The target was a transcriptional repressor from Sphingobacterium.

Target sequence: MYERIISAMQEKGIIISQKRIWIVEAICRAGNVCDVEEFWLSLRKRHPISWATTYNTLRVLHDYGILEKEVSGSKSIAYYVNDEAKD

Starting minibinder: PPRVTEEGIREFISALLNFLGRASEARVRRSAAEVRRDLTQPDEAAYFAGVDWDEFERALLREYRRRAAQ

Folding the sequences together gives this model.
Amino acid sequence: MYERIISAMQEKGIIISQKRIWIVEAICRAGNVCDVEEFWLSLRKRHPISWATTYNTLRVLHDYGILEKEVSGSKSIAYYVNDEAKD
Amino acid sequence: PPRVTEEGIREFISALLNFLGRASEARVRRSAAEVRRDLTQPDEAAYFAGVDWDEFERALLREYRRRAAQ
């Protein structure tokens, strides 16, 4: 899954920064990002990444079609790896 | 390439205030400055190209105050 996501980012011209590598690794460990705040809190235990950078990277990956987004209620935004990127 | 939309900015503001919770106005102002710094870094700047960061802060504080009045 990691290699597929990175390959998709490269193919789409998305900058591969160290922070974005850490976020993609965290996506792979979590599977689905069911709660962005909980995802960020777990990620920051490993790496010094801000909430804004974390949330924005998820939004960028969604806008490029790598992640899909599901909104449930006023606070529940979840991100899922697109089926093409899972392989 | 995708760039942030006006709707995307409004969604970001809503998400940021949800994240900040019951923050003081001073904390919200600091958060606006932190967000501006983070999202003008080289890897972020293309997606946020054309954003008026002063208007971003004004919009953030306007929504903060609207919520506080409820």

All structures and outcomes here were computed rather than measured, with each change judged by how a model rated the predicted interface.

## Mutant 1: L16M

L16, in the binder's first helix, rested against the target's W51. With methionine there, the mutant ranked worse than the starting design, which remained the running best. M16 still reached W51, so the contacts did not explain the loss, though branched leucine may fit the ring better than a flexible chain.

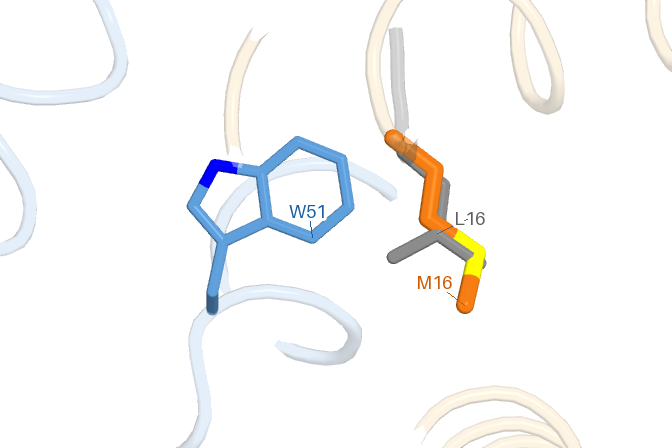
L16M beside target W51, with the old side chain in gray, the new one in orange and target residues in blue. Throughout, dashed lines are the polar contacts of just the one model drawn; a bond that most other predictions lack is treated as absent in the text.

## Mutant 2: E11P/F12M

In helix 1, binder E11 formed a salt bridge with target K69, while its neighbor F12 lay against target W51, Y55 and R59. Replacing both was predicted to be deleterious. The mutant could not be placed reliably on the target. Proline lacks the backbone hydrogen a helix needs and was the likelier culprit, but neither change was isolated.

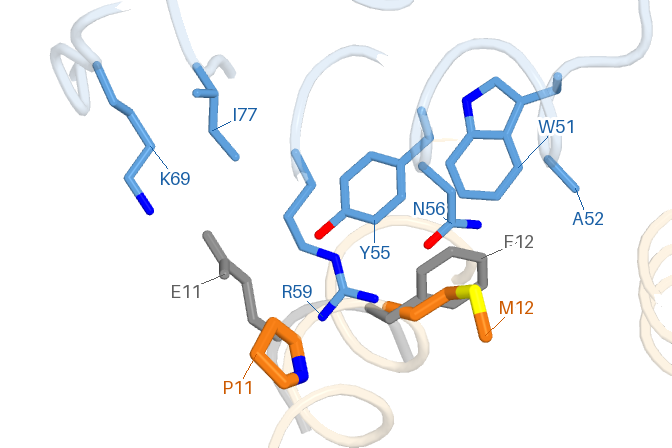
E11P/F12M, with target residues including W51, Y55, R59 and K69.

## Mutant 3: E11D/F19W

This pair shortened binder E11, the partner of target K69, and enlarged F19, which met target E37, W40 and W51 from farther along helix 1. It ranked worse. D11 bridged to target R59 as well as K69, and W19 kept the old partners, but binder G8 and F12 lost R59, and binder D43 lost target I15. Either change may have shifted the binder enough to outweigh the added salt bridge.

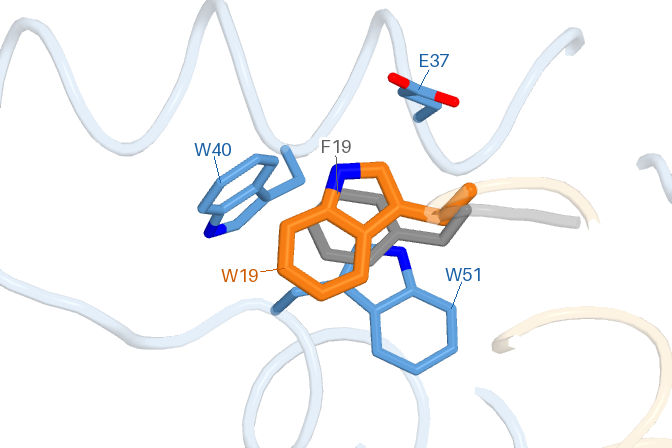
F19W among target E37, W40 and W51.

## Mutant 4: P2Y

P2, in the binder's N-terminal loop, leaned on target D63 and Y64. Tyrosine was predicted to be neutral and was not kept. It preserved those contacts and hydrogen-bonded to the D63 backbone, while binder D43 lost target I15. The gain and the loss may have cancelled.

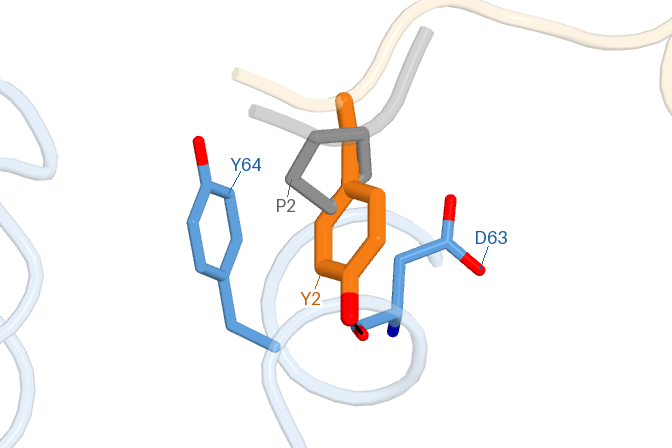
P2Y next to target D63 and Y64.

## Mutant 5: E11I

Isoleucine removed the charge that paired binder E11 with target K69. The ranking hardly moved. I11 only grazed target Y55 and R59. Binder F12 traded target R59 for N56, binder D43 gained a salt bridge with target K19, and binder E44 lost its hydrogen bond to N56. The K69 bridge thus seemed dispensable, or at least replaceable.

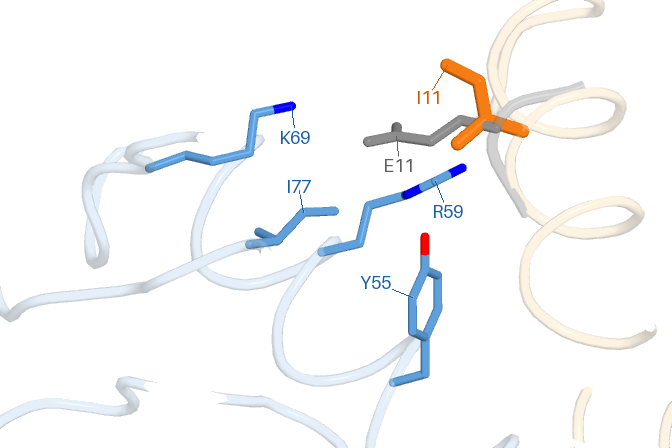
E11I with target Y55, R59, K69 and I77.

## Mutant 6: F12Y

A hydroxyl was added to binder F12, the ring lying against target W51, Y55 and R59. This mutant ranked level with the running best. Y12 retained the packing and added a hydrogen bond to the backbone of target A52, which perhaps only repaid the cost of taking the hydroxyl out of water.

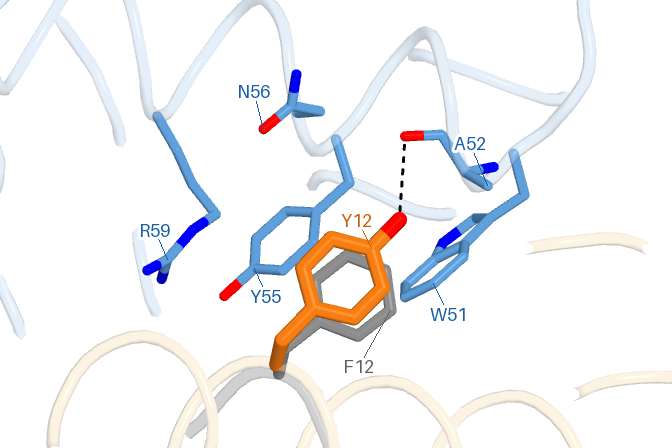
F12Y with target W51, A52, Y55, N56 and R59.

## Mutant 7: L39P

L39, in the binder's second helix, touched target N56. The proline mutant ranked worse. P39 made no lasting contact, and although binder D38 gained interactions with target A52 and T53, binder D43 lost its hold on target S17 and its backbone hydrogen bond to R20. Proline probably distorted the helix and displaced the loop that followed.

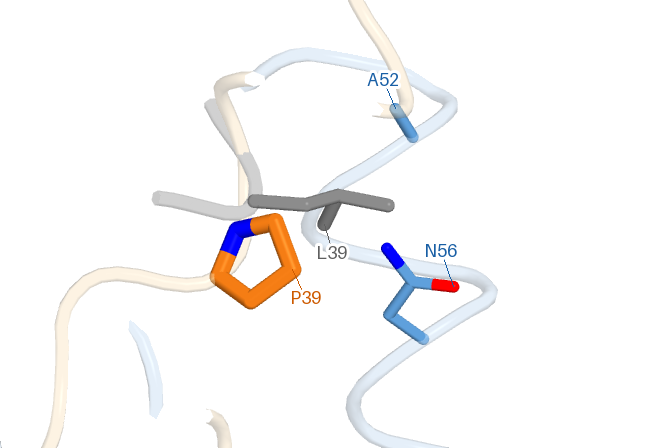
L39P near target A52 and N56.

## Mutant 8: F12I/D43E

Binder F12 covered target W51, Y55 and R59. D43, in the loop before the binder's third helix, touched target I15 and S17, with hydrogen bonds to S17 and, through its backbone, R20. Together the changes were predicted to be neutral. I12 lost W51, and E43 gave up the S17 hydrogen bond but added packing against R20. Binder D38 also gained target A52, while binder G8 lost its bond to R59. Both sites appeared to tolerate related side chains, although opposing effects could not be excluded.

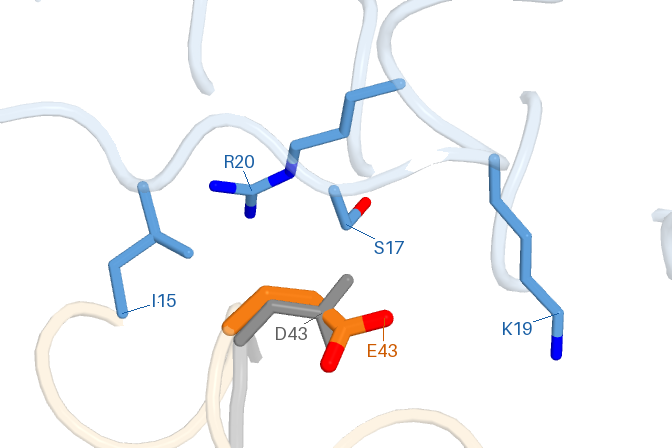
D43E with target I15, S17, K19 and R20.

## Mutant 9: P2S/F19L

Smaller residues replaced binder P2, which lay on target D63 and Y64, and binder F19, which lay on target E37, W40 and W51. The result ranked about the same as the running best. S2 merely brushed Y64, and L19 no longer reached W40. Binder E11, F12 and Y47 also shed contacts, while binder L39 gained target A52. Why so much loss cost so little was unclear, though leucine did keep W51 covered.

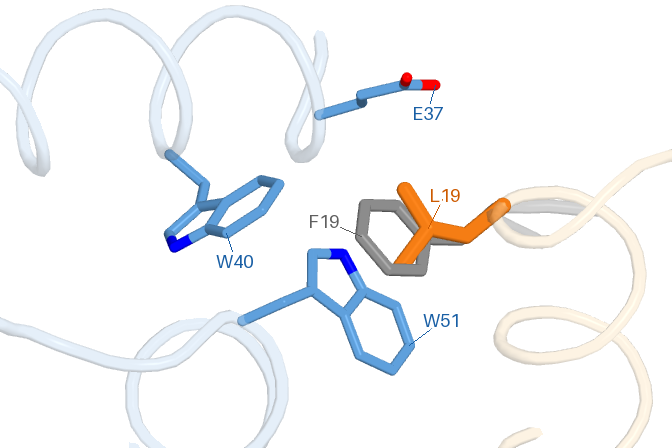
F19L beside target E37, W40 and W51.

## Mutant 10: A15T

The methyl group of binder A15, in helix 1, nestled against target W51 and Y55. Threonine was predicted to be deleterious. It touched the same rings, and binder E11 even gained a hydrogen bond to Y55 and contact with target I77. A polar, β-branched residue probably suited this snug aromatic site poorly, and it also favors a helix less than alanine does.

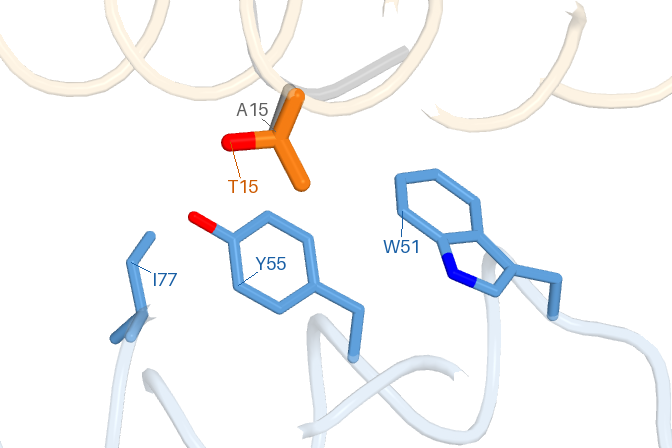
A15T with target W51, Y55 and I77.

## Mutant 11: A15Y/D38N

Binder A15 faced target W51 and Y55, while D38, in helix 2, hydrogen-bonded to target S50. Changing them together produced a mutant that ranked far worse, and no dependable binding arrangement emerged. Tyrosine may have been too bulky to fit against the target's rings, or the aspartate's charge may have mattered. The pair could not separate these explanations.

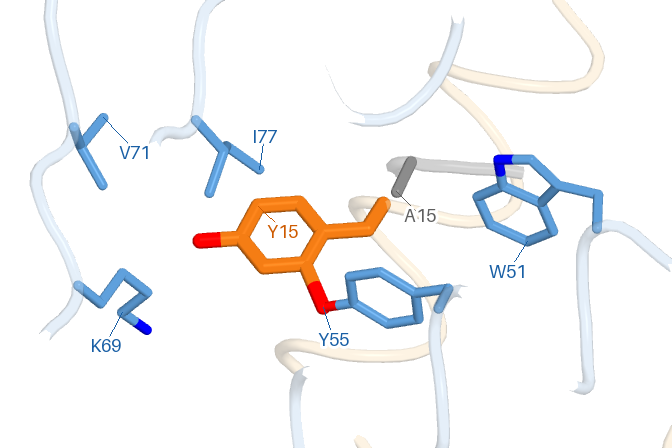
A15Y with target W51, Y55, K69, V71 and I77.

## Mutant 12: G8E/F48W

The backbone of binder G8, in helix 1, hydrogen-bonded to target R59, and F48, in helix 3, rested on target N56. The predicted effect of the pair was neutral. E8 formed a salt bridge with R59 but came close to the negative target D63, and W48 stayed on N56. Binder P2 lost target D63 and Y64, and binder E11 lost target K69. Repulsion and lost contacts plausibly offset the new bridge.

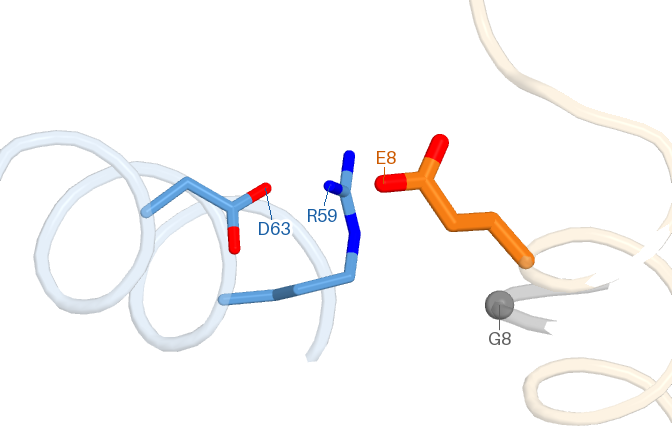
G8E near target R59 and D63.

## Mutant 13: F19Y/D38S

This mutant added a hydroxyl to binder F19, beside target E37, W40 and W51, and shortened binder D38, the hydrogen-bond partner of target S50. It was predicted to be strongly deleterious, leaving the starting design as the running best. The modelled complex was too uncertain to show contacts. Serine might have failed to reach S50, or the tyrosine hydroxyl might have been poorly accommodated.

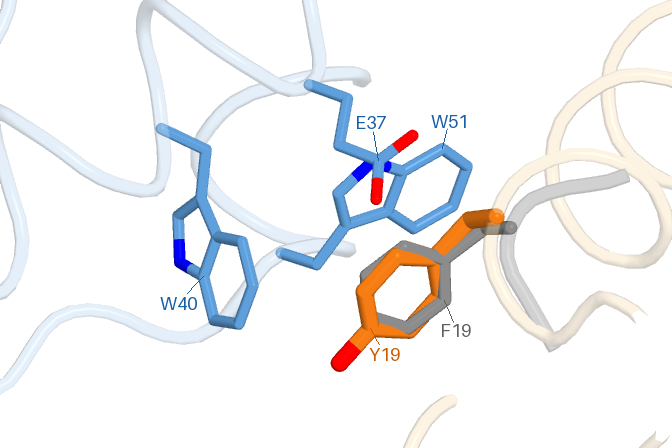
F19Y with target E37, W40 and W51.

## Mutant 14: P2L/S31A

Binder P2 sat against target D63 and Y64, whereas S31, in helix 2, had no consistent target partner. The mutant ranked better and became the running best, carrying both changes forward. L2 kept the packing and added a backbone hydrogen bond to Y64, and A31 stayed off the interface. Binder F12 exchanged target R59 for N56, binder D43 lost target I15, and binder E44 lost its hydrogen bond to N56. Replacing proline may have freed the backbone to bond, and alanine may have steadied helix 2, so neither change could take sole credit.

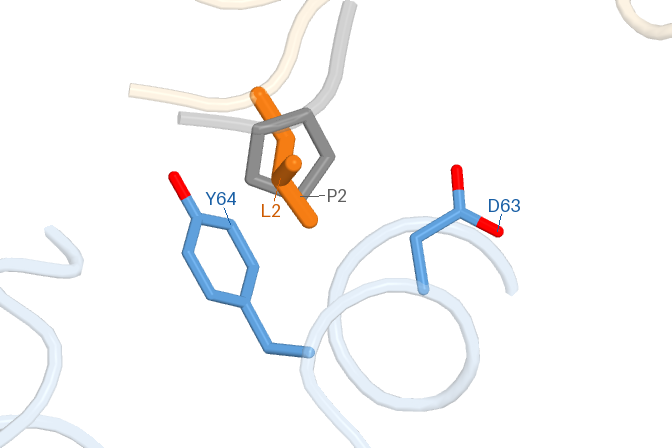
P2L beside target D63 and Y64.

## Mutant 15: E44H

In the running best, E44 of the binder's third helix formed a salt bridge with target R20. Histidine was predicted to be beneficial and joined P2L/S31A in the new running best. H44 gave up the bridge and settled against target N56. Binder D43 gained packing with target I15 and R20, and binder Y47 with target R59, although binder G8 lost its bond to R59. The ring seemingly let this region seat more closely, which was worth more than the charge pair.

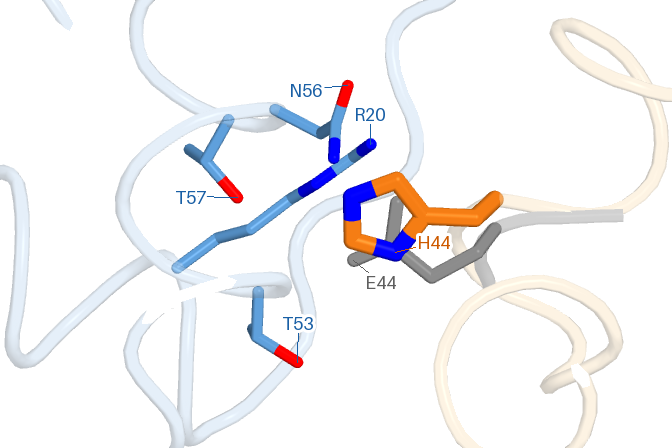
E44H with target R20, T53, N56 and T57.

## Mutant 16: F19Y

Tyrosine was now tried alone at binder F19, the ring touching target E37, W40 and W51. The mutant ranked on a par with the running best and was not adopted. Y19 kept W40 and W51 but lost E37. This tolerance suggested that D38S had driven the steep fall of F19Y/D38S, although the background sequence differed.

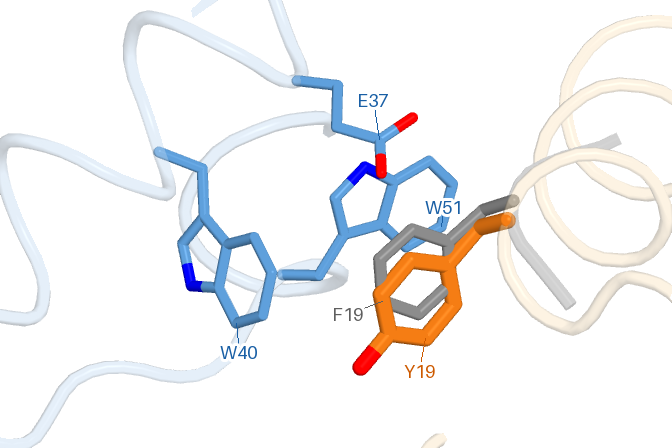
F19Y alongside target E37, W40 and W51.

## Mutant 17: D38L

Leucine replaced binder D38, putting a nonpolar group of similar shape where a carboxylate had hydrogen-bonded to target S50. The mutant ranked far worse. L38 made only glancing contact with target S50, A52 and T53. As a lone change, it gave the clearest sign that this site needed a polar partner, probably aspartate itself, since the pairs containing asparagine or serine had also fallen sharply.

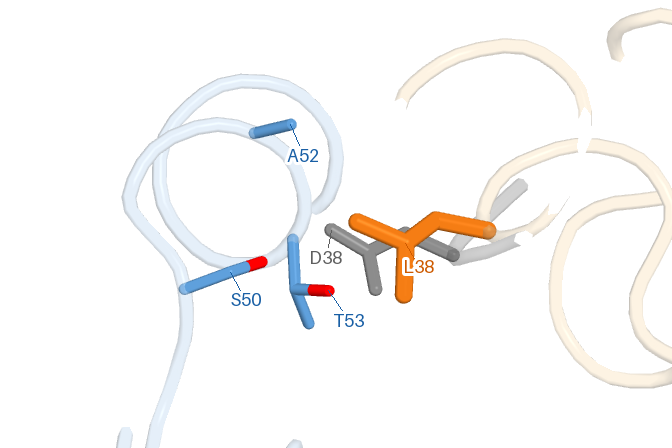
D38L near target S50, A52 and T53.

## Mutant 18: G8E/H44D

Acidic residues replaced binder G8, by now only skimming target R59, and binder H44, which lay against target N56. The pair was predicted to be deleterious and was dropped. E8 packed and paired with R59 but again approached target D63. D44 bridged to target R20 in place of the N56 packing, and binder D43 lost packing with target I15 and S17. This fitted a preference for histidine over an acid at position 44, though repulsion at E8 may have contributed.

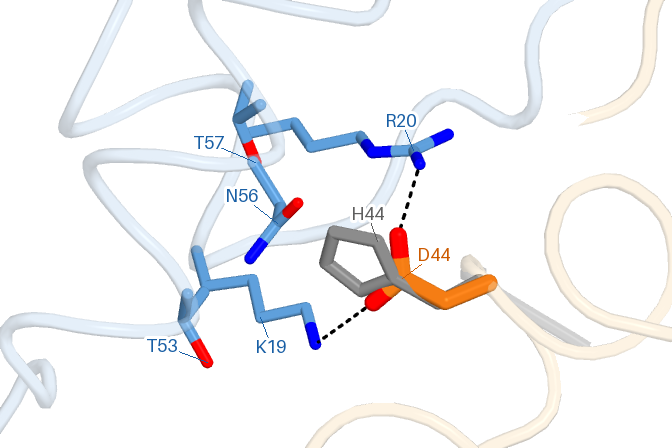
H44D with target K19, R20, T53, N56 and T57.

## The final design and what the target wants

The best design was P2L/S31A/E44H, which ranked far better than the start and had a confidently predicted interface.

Final sequence: PLRVTEEGIREFISALLNFLGRASEARVRRAAAEVRRDLTQPDHAAYFAGVDWDEFERALLREYRRRAAQ

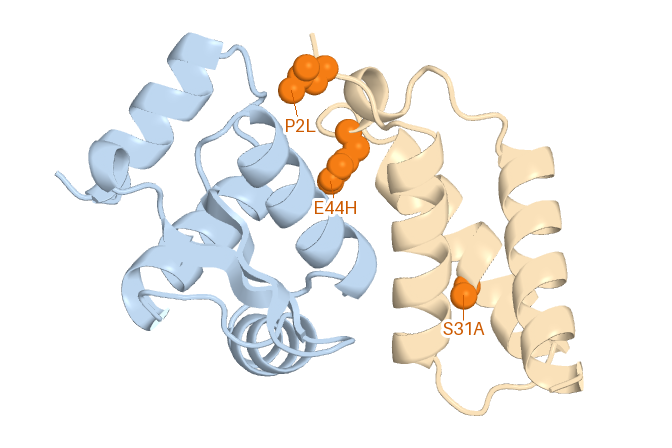
The final complex, with the target in pale blue, the binder in pale orange and the side chains of P2L/S31A/E44H as orange spheres.

The predictions favored a hydrophobic face on the binder's first helix, covering target W40, W51 and Y55. Its center was selective, preferring small alanine at 15 and leucine at 16. Binder positions 12 and 19 were more forgiving, accepting tyrosine and, within paired changes, aliphatic residues. Among polar contacts, binder D38 opposite target S50 appeared the most important to preserve.

Around target N56, the predictions favored packing by binder L39, H44 and F48, flanked by binder D43 on target I15, S17 and R20 and binder Y47 on target R59, V60 and D63. Y47 was never varied. Leucine at binder position 2, with its backbone bonded to target Y64, was favored together with alanine at 31.

The predictions argued against proline in the binder's interface helices, larger residues at 15 and any tested replacement of D38. They also gave little reason to add salt bridges: no mutant that gained one ranked better, whereas trading the bridge at binder position 44 for packing improved the ranking.